# Designing a minibinder against a GNAT family acyltransferase

The target is a predicted N-acyltransferase of the GNAT family from Betaproteobacteria.

Target sequence: MSTTLTVGPWSALGSAASQVRNAVFVQEQGIPAEMEWDVADQDAVHAVVYDAQGAPVATGRLLPQSPGVARIGRMAVLKTLRGSHLGQRVLEALVQAARERGDVEVCLHAQTSAQGFYERLGFTPRGAVYAEVGIPHIQMFLNIG

Starting binder sequence: SRRLKRIVQKAASLLIRQSDKAGNEELKSFIEEIKSIVDNVPLTDEQLEAIKQLLIAIFRYYFPHLLDWNQ

Co-folded model of the target and the binder:
């Protein structure tokens, strides 16, 4: 099925990103909508994938972490479309946006079960494994400068 | 209002579940006390809003990466 991917600011993509994040974090995971949103969205670069009917189906955001360093988060893919490379497309688009604006590093916090996926995309683990919600996580980073 | 109260109750319930999964009994007990107050004490909307902001701050401090994943 044909899909399109758009990268842009919250002012352009916020409605579409919110639809995907609501479906995944609020509806599926039970996170209250008021906790899902934060003010960082306004300073982030967003990516949204749309299906052939124009419905948003995947999203992620690229936040400034520190000078030259960006963090990827709020990665969400609709449940029925997981395993179809949409998350990889979002990740790659956000890394490219970081390169284009002159960042030298992208980082993220991955469940250790996904560590291999990010390593195959060039990310390297950094720091200690830590638990969040009883699920082990590790910081991952990619040099892009 | 009834809507604001429900939002606060849902936020507290989430934090109780996440604290339990994390094995953080002290945080779990603290949020259970807050939820008991919200459930049983008539609070103004100003008080409910303040509790909501506290729960949001607690969520962001203890579970900052919960919303970063989904692959």
């Amino acid at each position: 099925m044909s899909t399109t991917l758009t990268v842009g600011p919250w002012s352009a993509l916020g409605s579409a990103a919110s639809q995907v994040r609501n479906a995944v974090f609020v509806q599926e995971q039970g996170i209250p909508a008021e906790m899902e949103w934060d003010v960082a969205d306004q300073d982030a670069v967003h990516a949204v994938v749309y299906d052939a009917q124009g419905a948003p189906v995947a999203t992620g955001r690229l936040l400034p972490q520190s000078p030259g360093v960006a963090r990827i988060g709020r990665m969400a893919v609709l449940k029925t479309l997981r395993g179809s490379h949409l998350g990889q497309r979002v990740l790659e688009a956000l890394v490219q946006a970081a390169r284009e604006r002159g960042d030298v590093e992208v980082c993220l916090h991955a469940q250790t079960s996904a560590q291999g996926f990010y390593e195959r995309l060039g990310f390297t683990p950094r720091g200690a494994v830590y638990a969040e919600v009883g699920i082990p996580h590790i910081q991952m980073f990619l040099n892009i400068g | 209002s009834r809507r604001l109260k429900r939002i606060v109750q849902k936020a507290a319930s989430l934090l109780i579940r996440q604290s339990d999964k994390a094995g953080n009994e002290e945080l779990k007990s603290f949020i259970e006390e807050i939820k008991s107050i919200v459930d049983n004490v008539p609070l103004t909307d100003e008080q409910l809003e303040a509790i909501k902001q506290l729960l949001i701050a607690i969520f962001r401090y203890y579970f900052p990466h919960l919303l970063d994943w989904n692959q």

Every structure and binding outcome described here is a computational prediction, not a measurement.

## Round 1

How does the starting binder, the first reference, fare with methionine in place of Phe59, lysine in place of Tyr62 and aspartate in place of Leu67? Phe59 touches target Met35, and Tyr62 grazes target Glu132. Leu67 nestles among target Phe25, Ile31, Glu36 and Arg74, hydrogen-bonding backbone to backbone with Arg74.

The combination is predicted to be damaging. No reliable pose emerges, possibly because aspartate brings charge into a largely nonpolar site.

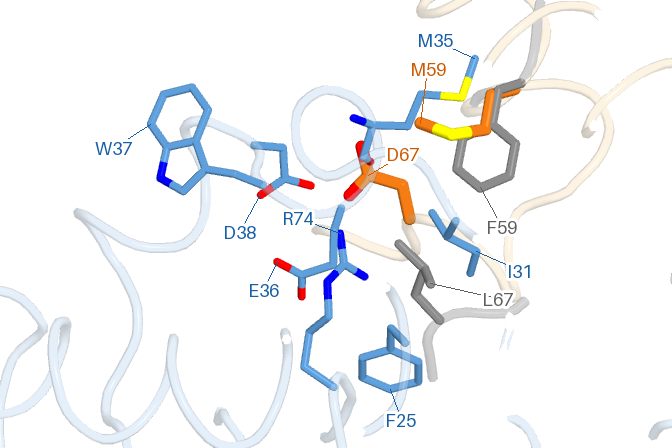
Aspartate in place of Leu67 and methionine in place of Phe59, overlaid on the reference pose near target Phe25, Ile31 and Met35 (old side chains gray, new orange, target blue). Throughout, dashed lines are the polar contacts of just the one model drawn; only those that persist from model to model count as bonds in the text.

## Round 2

What about methionine in place of Ala11 and phenylalanine in place of Leu14, both in helix 1? Ala11 meets target Met35, and Leu14 meets target Ile31 and Pro32.

Strongly favored by the calculation, this pair becomes the reference. Met11 additionally reaches target Pro32, and Phe14 target Met35. Larger side chains probably cover this hydrophobic patch more fully.

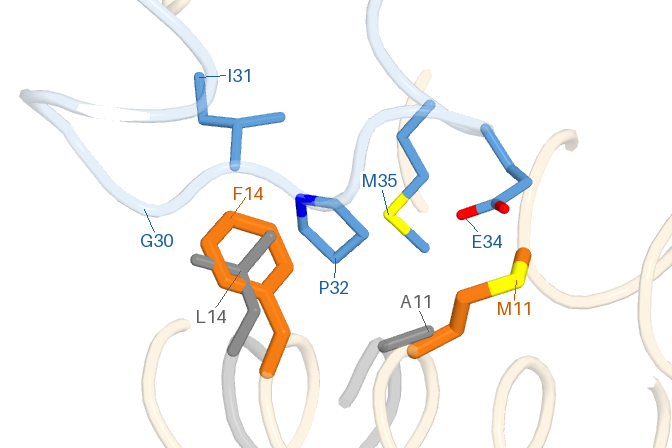
Methionine in place of Ala11 and phenylalanine in place of Leu14, beside target Ile31, Pro32 and Met35.

## Round 3

What follows from threonine in place of Lys10, tyrosine in place of Phe59 and glutamine in place of Asp68? Lys10 grazes target Pro32, and Phe59 touches target Met35. Asp68, in the binder's tail, forms a salt bridge with target Arg71 and backbone hydrogen bonds with target Arg74 and Met75.

The calculation disfavors them. Gln68 bonds instead to the backbone of target Ile72 and His109, and neighboring backbone bonds vanish, suggesting a dislodged tail.

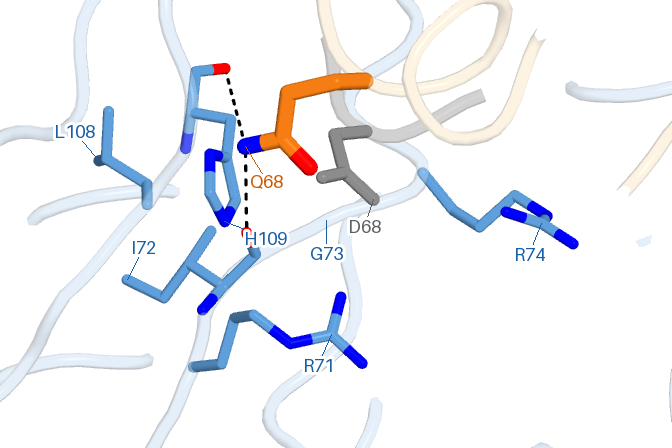
Glutamine in place of Asp68, near target Arg71, Ile72 and His109.

## Round 4

What happens with phenylalanine in place of Arg60 and valine in place of Leu67? Arg60, in helix 3, hydrogen-bonds to the backbone of target Trp37, while Leu67 occupies the site by target Phe25.

These substitutions are predicted to be damaging. Phe60 loses the hydrogen bond, and Val67, probably too short, lacks both the target Phe25 contact and the backbone bond to target Arg74.

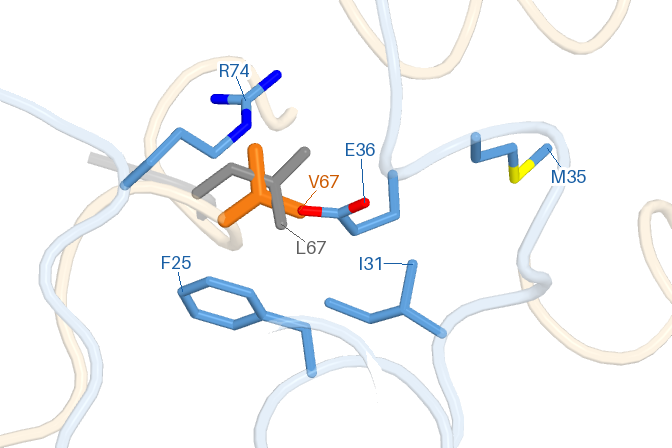
Valine in place of Leu67, among target Phe25, Ile31 and Arg74.

## Round 5

How do tyrosine in place of Phe59 and phenylalanine in place of Leu67 fare? The originals touch target Met35 and the target's Phe25 site, respectively.

The pair is strongly disfavored by the calculation. Tyr59 gains a hydrogen bond to target Met35, but Phe67 misses target Phe25 and binder Asp68 loses its backbone bond to target Arg74. The ring at 67 may fit poorly.

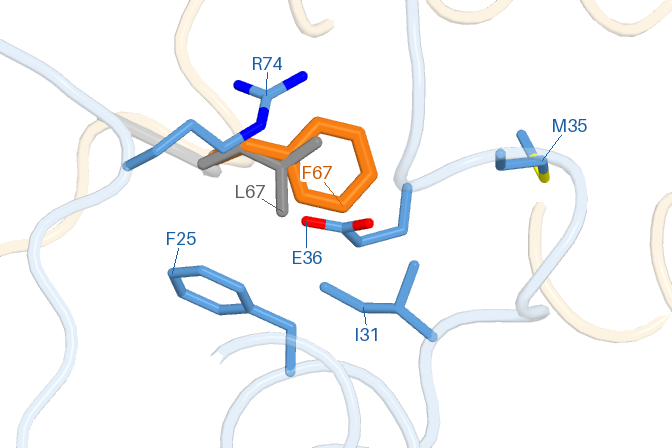
Phenylalanine in place of Leu67, near target Phe25, Met35 and Arg74.

## Round 6

What of glycine in place of Arg60, methionine in place of Pro64 and glutamate in place of Asn70? Arg60 bonds to target Trp37, Pro64 grazes target Glu132, and Asn70 contacts target Val24, Phe25, Gln29 and Met75.

The set is predicted to be damaging. Glu70 gains a salt bridge with target Arg82, which apparently cannot offset losses that include hydrogen bonds to target Trp37 and Met75.

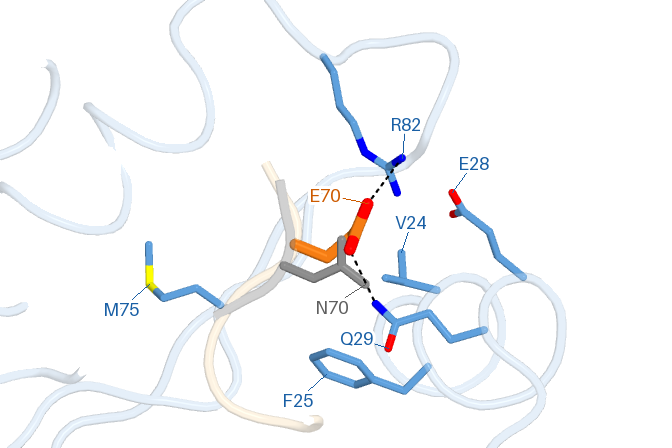
Glutamate in place of Asn70, near target Gln29, Met75 and Arg82.

## Round 7

What comes of leucine in place of Phe59 and isoleucine in place of Leu67? Phe59 rests against target Met35, and Leu67 against target Phe25 and Ile31.

The calculation strongly disfavors this variant. It cannot be placed reliably, so contacts offer no explanation, though hydrophobicity alone seems insufficient.

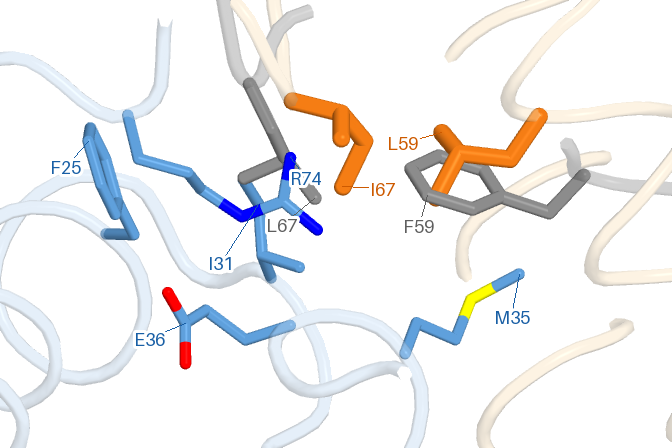
Isoleucine in place of Leu67 and leucine in place of Phe59, with target Phe25, Ile31 and Met35.

## Round 8

How about leucine in place of Ile7, leucine in place of Phe63 and glutamate in place of Asp68? On the target, Ile7 touches Glu34, Phe63 touches Glu132 and Val133, and Asp68 bonds to Arg71, Arg74 and Met75.

Together they are predicted to be damaging. Leu63 makes only faint contact, and Glu68 keeps the salt bridge but loses the backbone bonds, suggesting that length matters alongside charge.

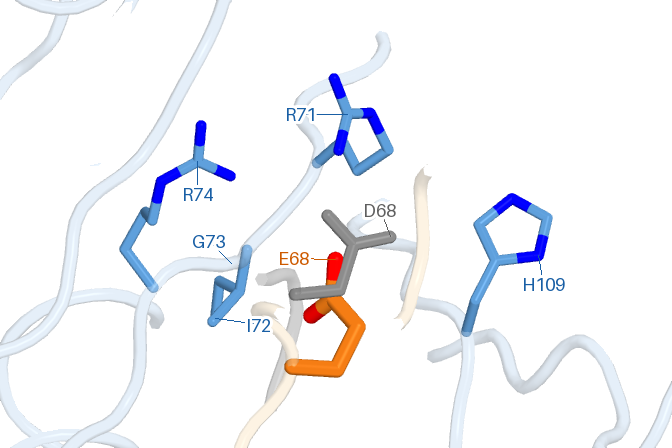
Glutamate in place of Asp68, near target Arg71, Arg74 and His109.

## Round 9

What results from tyrosine in place of Phe14, methionine in place of Gln18 and lysine in place of Tyr61? Phe14 covers target Ile31, Pro32 and Met35, Gln18 touches target Val133, and Tyr61 has no lasting contact.

The trio is predicted to be advantageous and becomes the reference. Tyr14 also reaches target Gly30, and nonpolar Met18 may suit target Val133 better, though no substitution is tested alone.

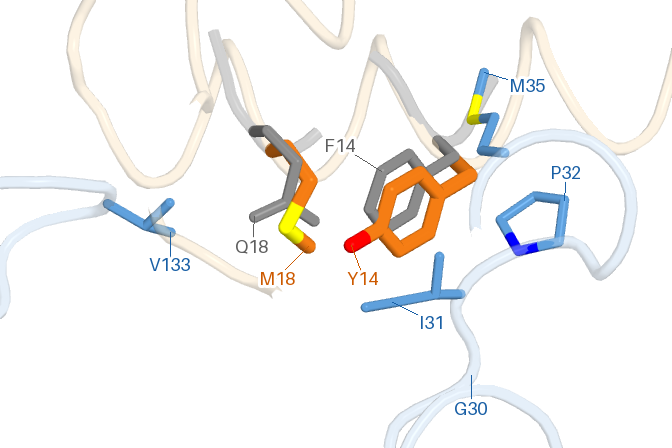
Tyrosine in place of Phe14 and methionine in place of Gln18, with target Gly30, Pro32 and Val133.

## Round 10

What do histidine in place of Ile7 and tyrosine in place of Arg60 do? Ile7 touches target Glu34, while Arg60 now only brushes target Trp37 and Asp38.

They are disfavored by the calculation. His7 hydrogen-bonds to target Glu34, and Tyr60 to target Met35 and Arg74, gains that leave the outcome unexplained.

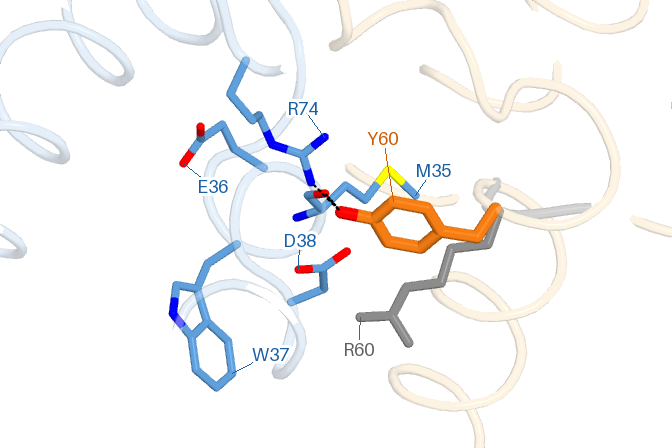
Tyrosine in place of Arg60, near target Met35, Asp38 and Arg74.

## Round 11

What about aspartate in place of Phe59, asparagine in place of Leu66 and alanine in place of Gln71? On the target, Phe59 touches Met35, Leu66 contacts Glu132 and Val133, and Gln71 skims Met75, Val77 and Arg82.

This set is predicted to be severely damaging. Asp59 puts charge against target Met35, and Asn66 loses target Val133, both plausibly eroding hydrophobic packing.

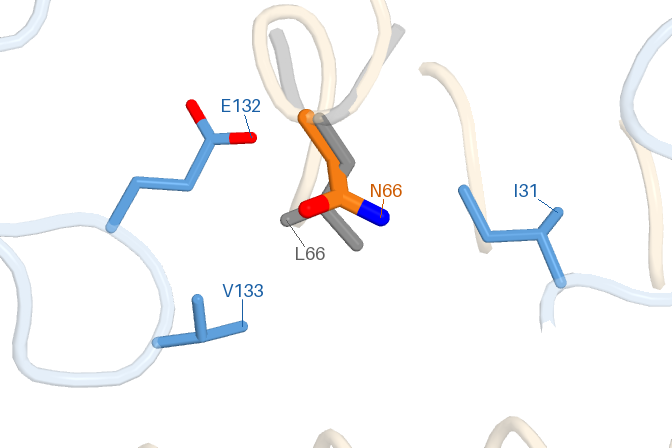
Asparagine in place of Leu66, near target Glu132 and Val133.

## Round 12

How do isoleucine in place of Leu15, tryptophan in place of Phe63 and isoleucine in place of Leu67 fare? The originals touch target Met35, Val133 and the Phe25 site, respectively.

The calculation disfavors the combination. Trp63 keeps its contact, but Ile15 scarcely reaches target Met35 and Ile67 loses the backbone bond to target Arg74. Branching near the backbone may be awkward here.

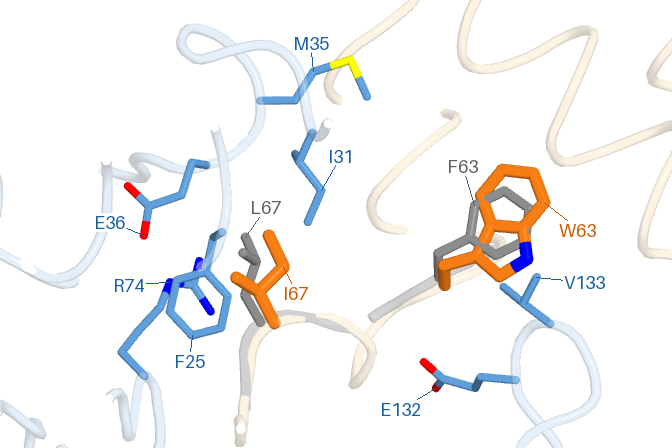
Isoleucine in place of Leu67 and tryptophan in place of Phe63, with target Phe25, Arg74 and Val133.

## Round 13

What happens with phenylalanine in place of Tyr14, asparagine in place of Pro42 and glycine in place of Trp69? Tyr14 covers the patch around target Pro32, loop residue Pro42 has no lasting contact, and Trp69 touches target Gln111.

The variant is favored by the calculation and becomes the reference. Phe14 keeps the same contacts, while Gly69 merely brushes target Phe25 and Met75. Contacts do not explain the gain, though glycine might ease strain in the tail.

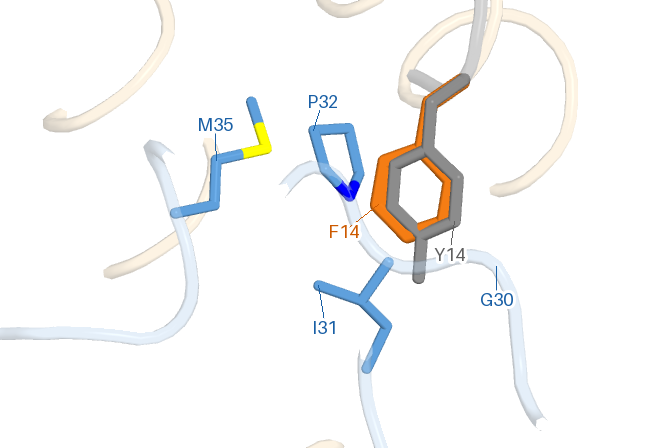
Phenylalanine in place of Tyr14, beside target Gly30, Ile31, Pro32 and Met35.

## Round 14

What of tryptophan in place of Tyr62 and aspartate in place of Pro64? Both originals lightly touch target Glu132.

The pair is predicted to be highly damaging. Asp64 forms a salt bridge with target Arg74 but approaches target Asp38, and binder His65 loses hold of target Glu132. Charge repulsion or the loss of proline's rigidity may contribute.

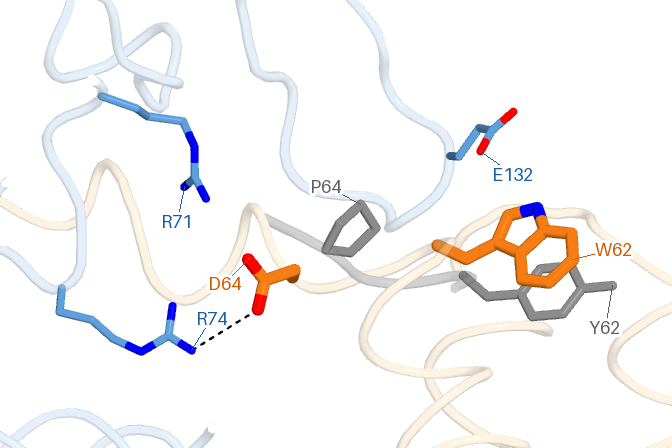
Aspartate in place of Pro64 and tryptophan in place of Tyr62, near target Arg74 and Glu132.

## Round 15

What follows from leucine in place of Met11, asparagine in place of Ser13 and tryptophan in place of Gly69? Met11 touches target Pro32, Glu34 and Met35, while the others make little or no contact.

The calculation disfavors these substitutions. Leu11 keeps the same partners and Trp69 gains target Gln111 and Tyr118, so the contacts give no clear reason.

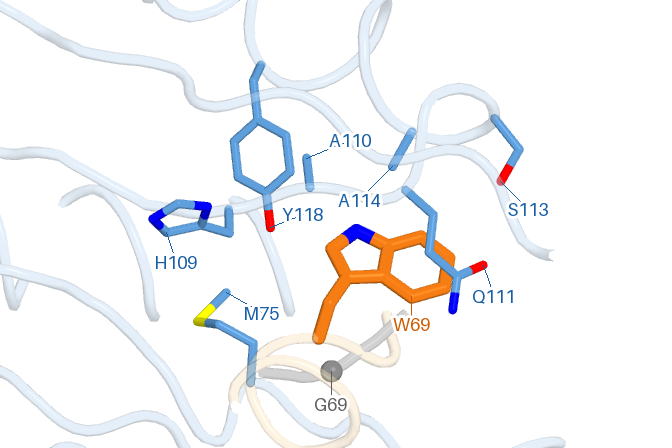
Tryptophan in place of Gly69, near target Gln111 and Tyr118.

## Round 16

How about valine in place of Arg60 and phenylalanine in place of Leu67? Arg60 bonds to target Trp37, and Leu67 fills the target's Phe25 site.

The result is strongly disfavored by the calculation. Val60 loses steady contact. Phe67 stays in the site, but the tail's backbone bonds to target Arg74 (from 67) and Met75 (from 68) disappear, perhaps through crowding.

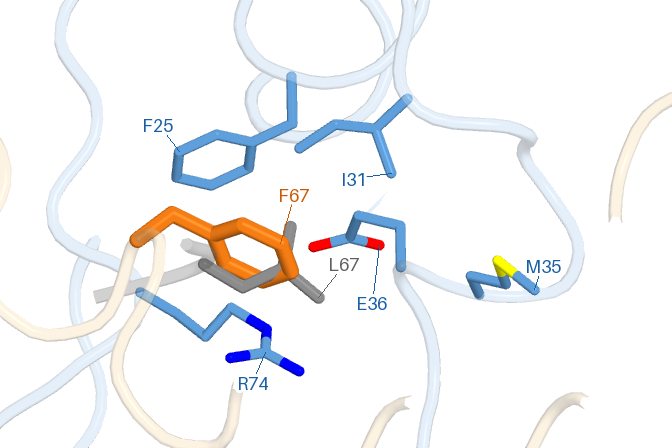
Phenylalanine in place of Leu67, among target Phe25, Ile31 and Arg74.

## Round 17

What comes of serine in place of Met11, methionine in place of Leu15 and phenylalanine in place of Met18? Met11 spans target Pro32, Glu34 and Met35, Leu15 touches target Met35, and Met18 target Val133.

The trio is predicted to be very damaging. Met15 and Phe18 retain their contacts, but small, polar Ser11 hardly reaches its partners, probably leaving the patch less covered.

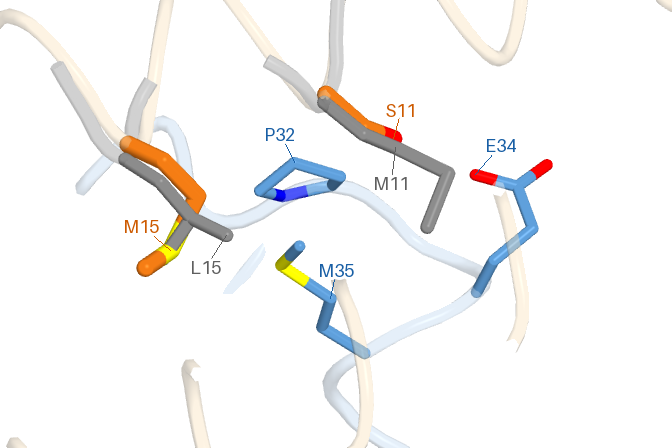
Serine in place of Met11 and methionine in place of Leu15, beside target Pro32, Glu34 and Met35.

## What does this target want from a binder?

The best design comes from round 13, building on rounds 2 and 9, and is strongly favored by the calculation over the start. It carries Met11, Phe14, Met18, Asn42, Lys61 and Gly69.

Final binder sequence: SRRLKRIVQKMASFLIRMSDKAGNEELKSFIEEIKSIVDNVNLTDEQLEAIKQLLIAIFRKYFPHLLDGNQ

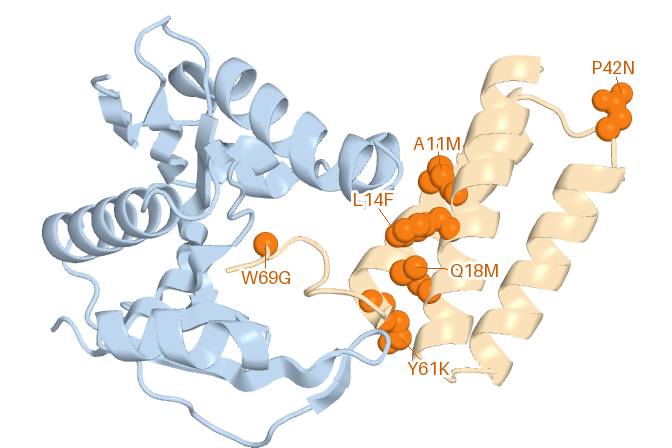
The final complex, with the target pale blue, the binder pale orange and side chains that differ from the start as orange spheres.

The predictions favor large hydrophobic side chains over target Ile31, Pro32 and Met35, supplied by binder Met11, Phe14, Leu15 and Phe59, with binder Met18 and Phe63 against target Val133. In the tail, they favor Leu67 in the target's Phe25 site and Asp68 beside target Arg71, preserving backbone bonds to target Arg74 and Met75. Binder His65 and Leu66 hold target Glu132, and binder Arg60 bonds to target Trp37.

Because substitutions always come in groups, individual preferences remain inferences. Still, every variant replacing binder Phe59, Arg60, Leu67 or Asp68 is disfavored, even with similar chemistry. The predictions also argue against small polar or charged residues facing target Met35, and against trading the tail's backbone bonds for extra side-chain contacts.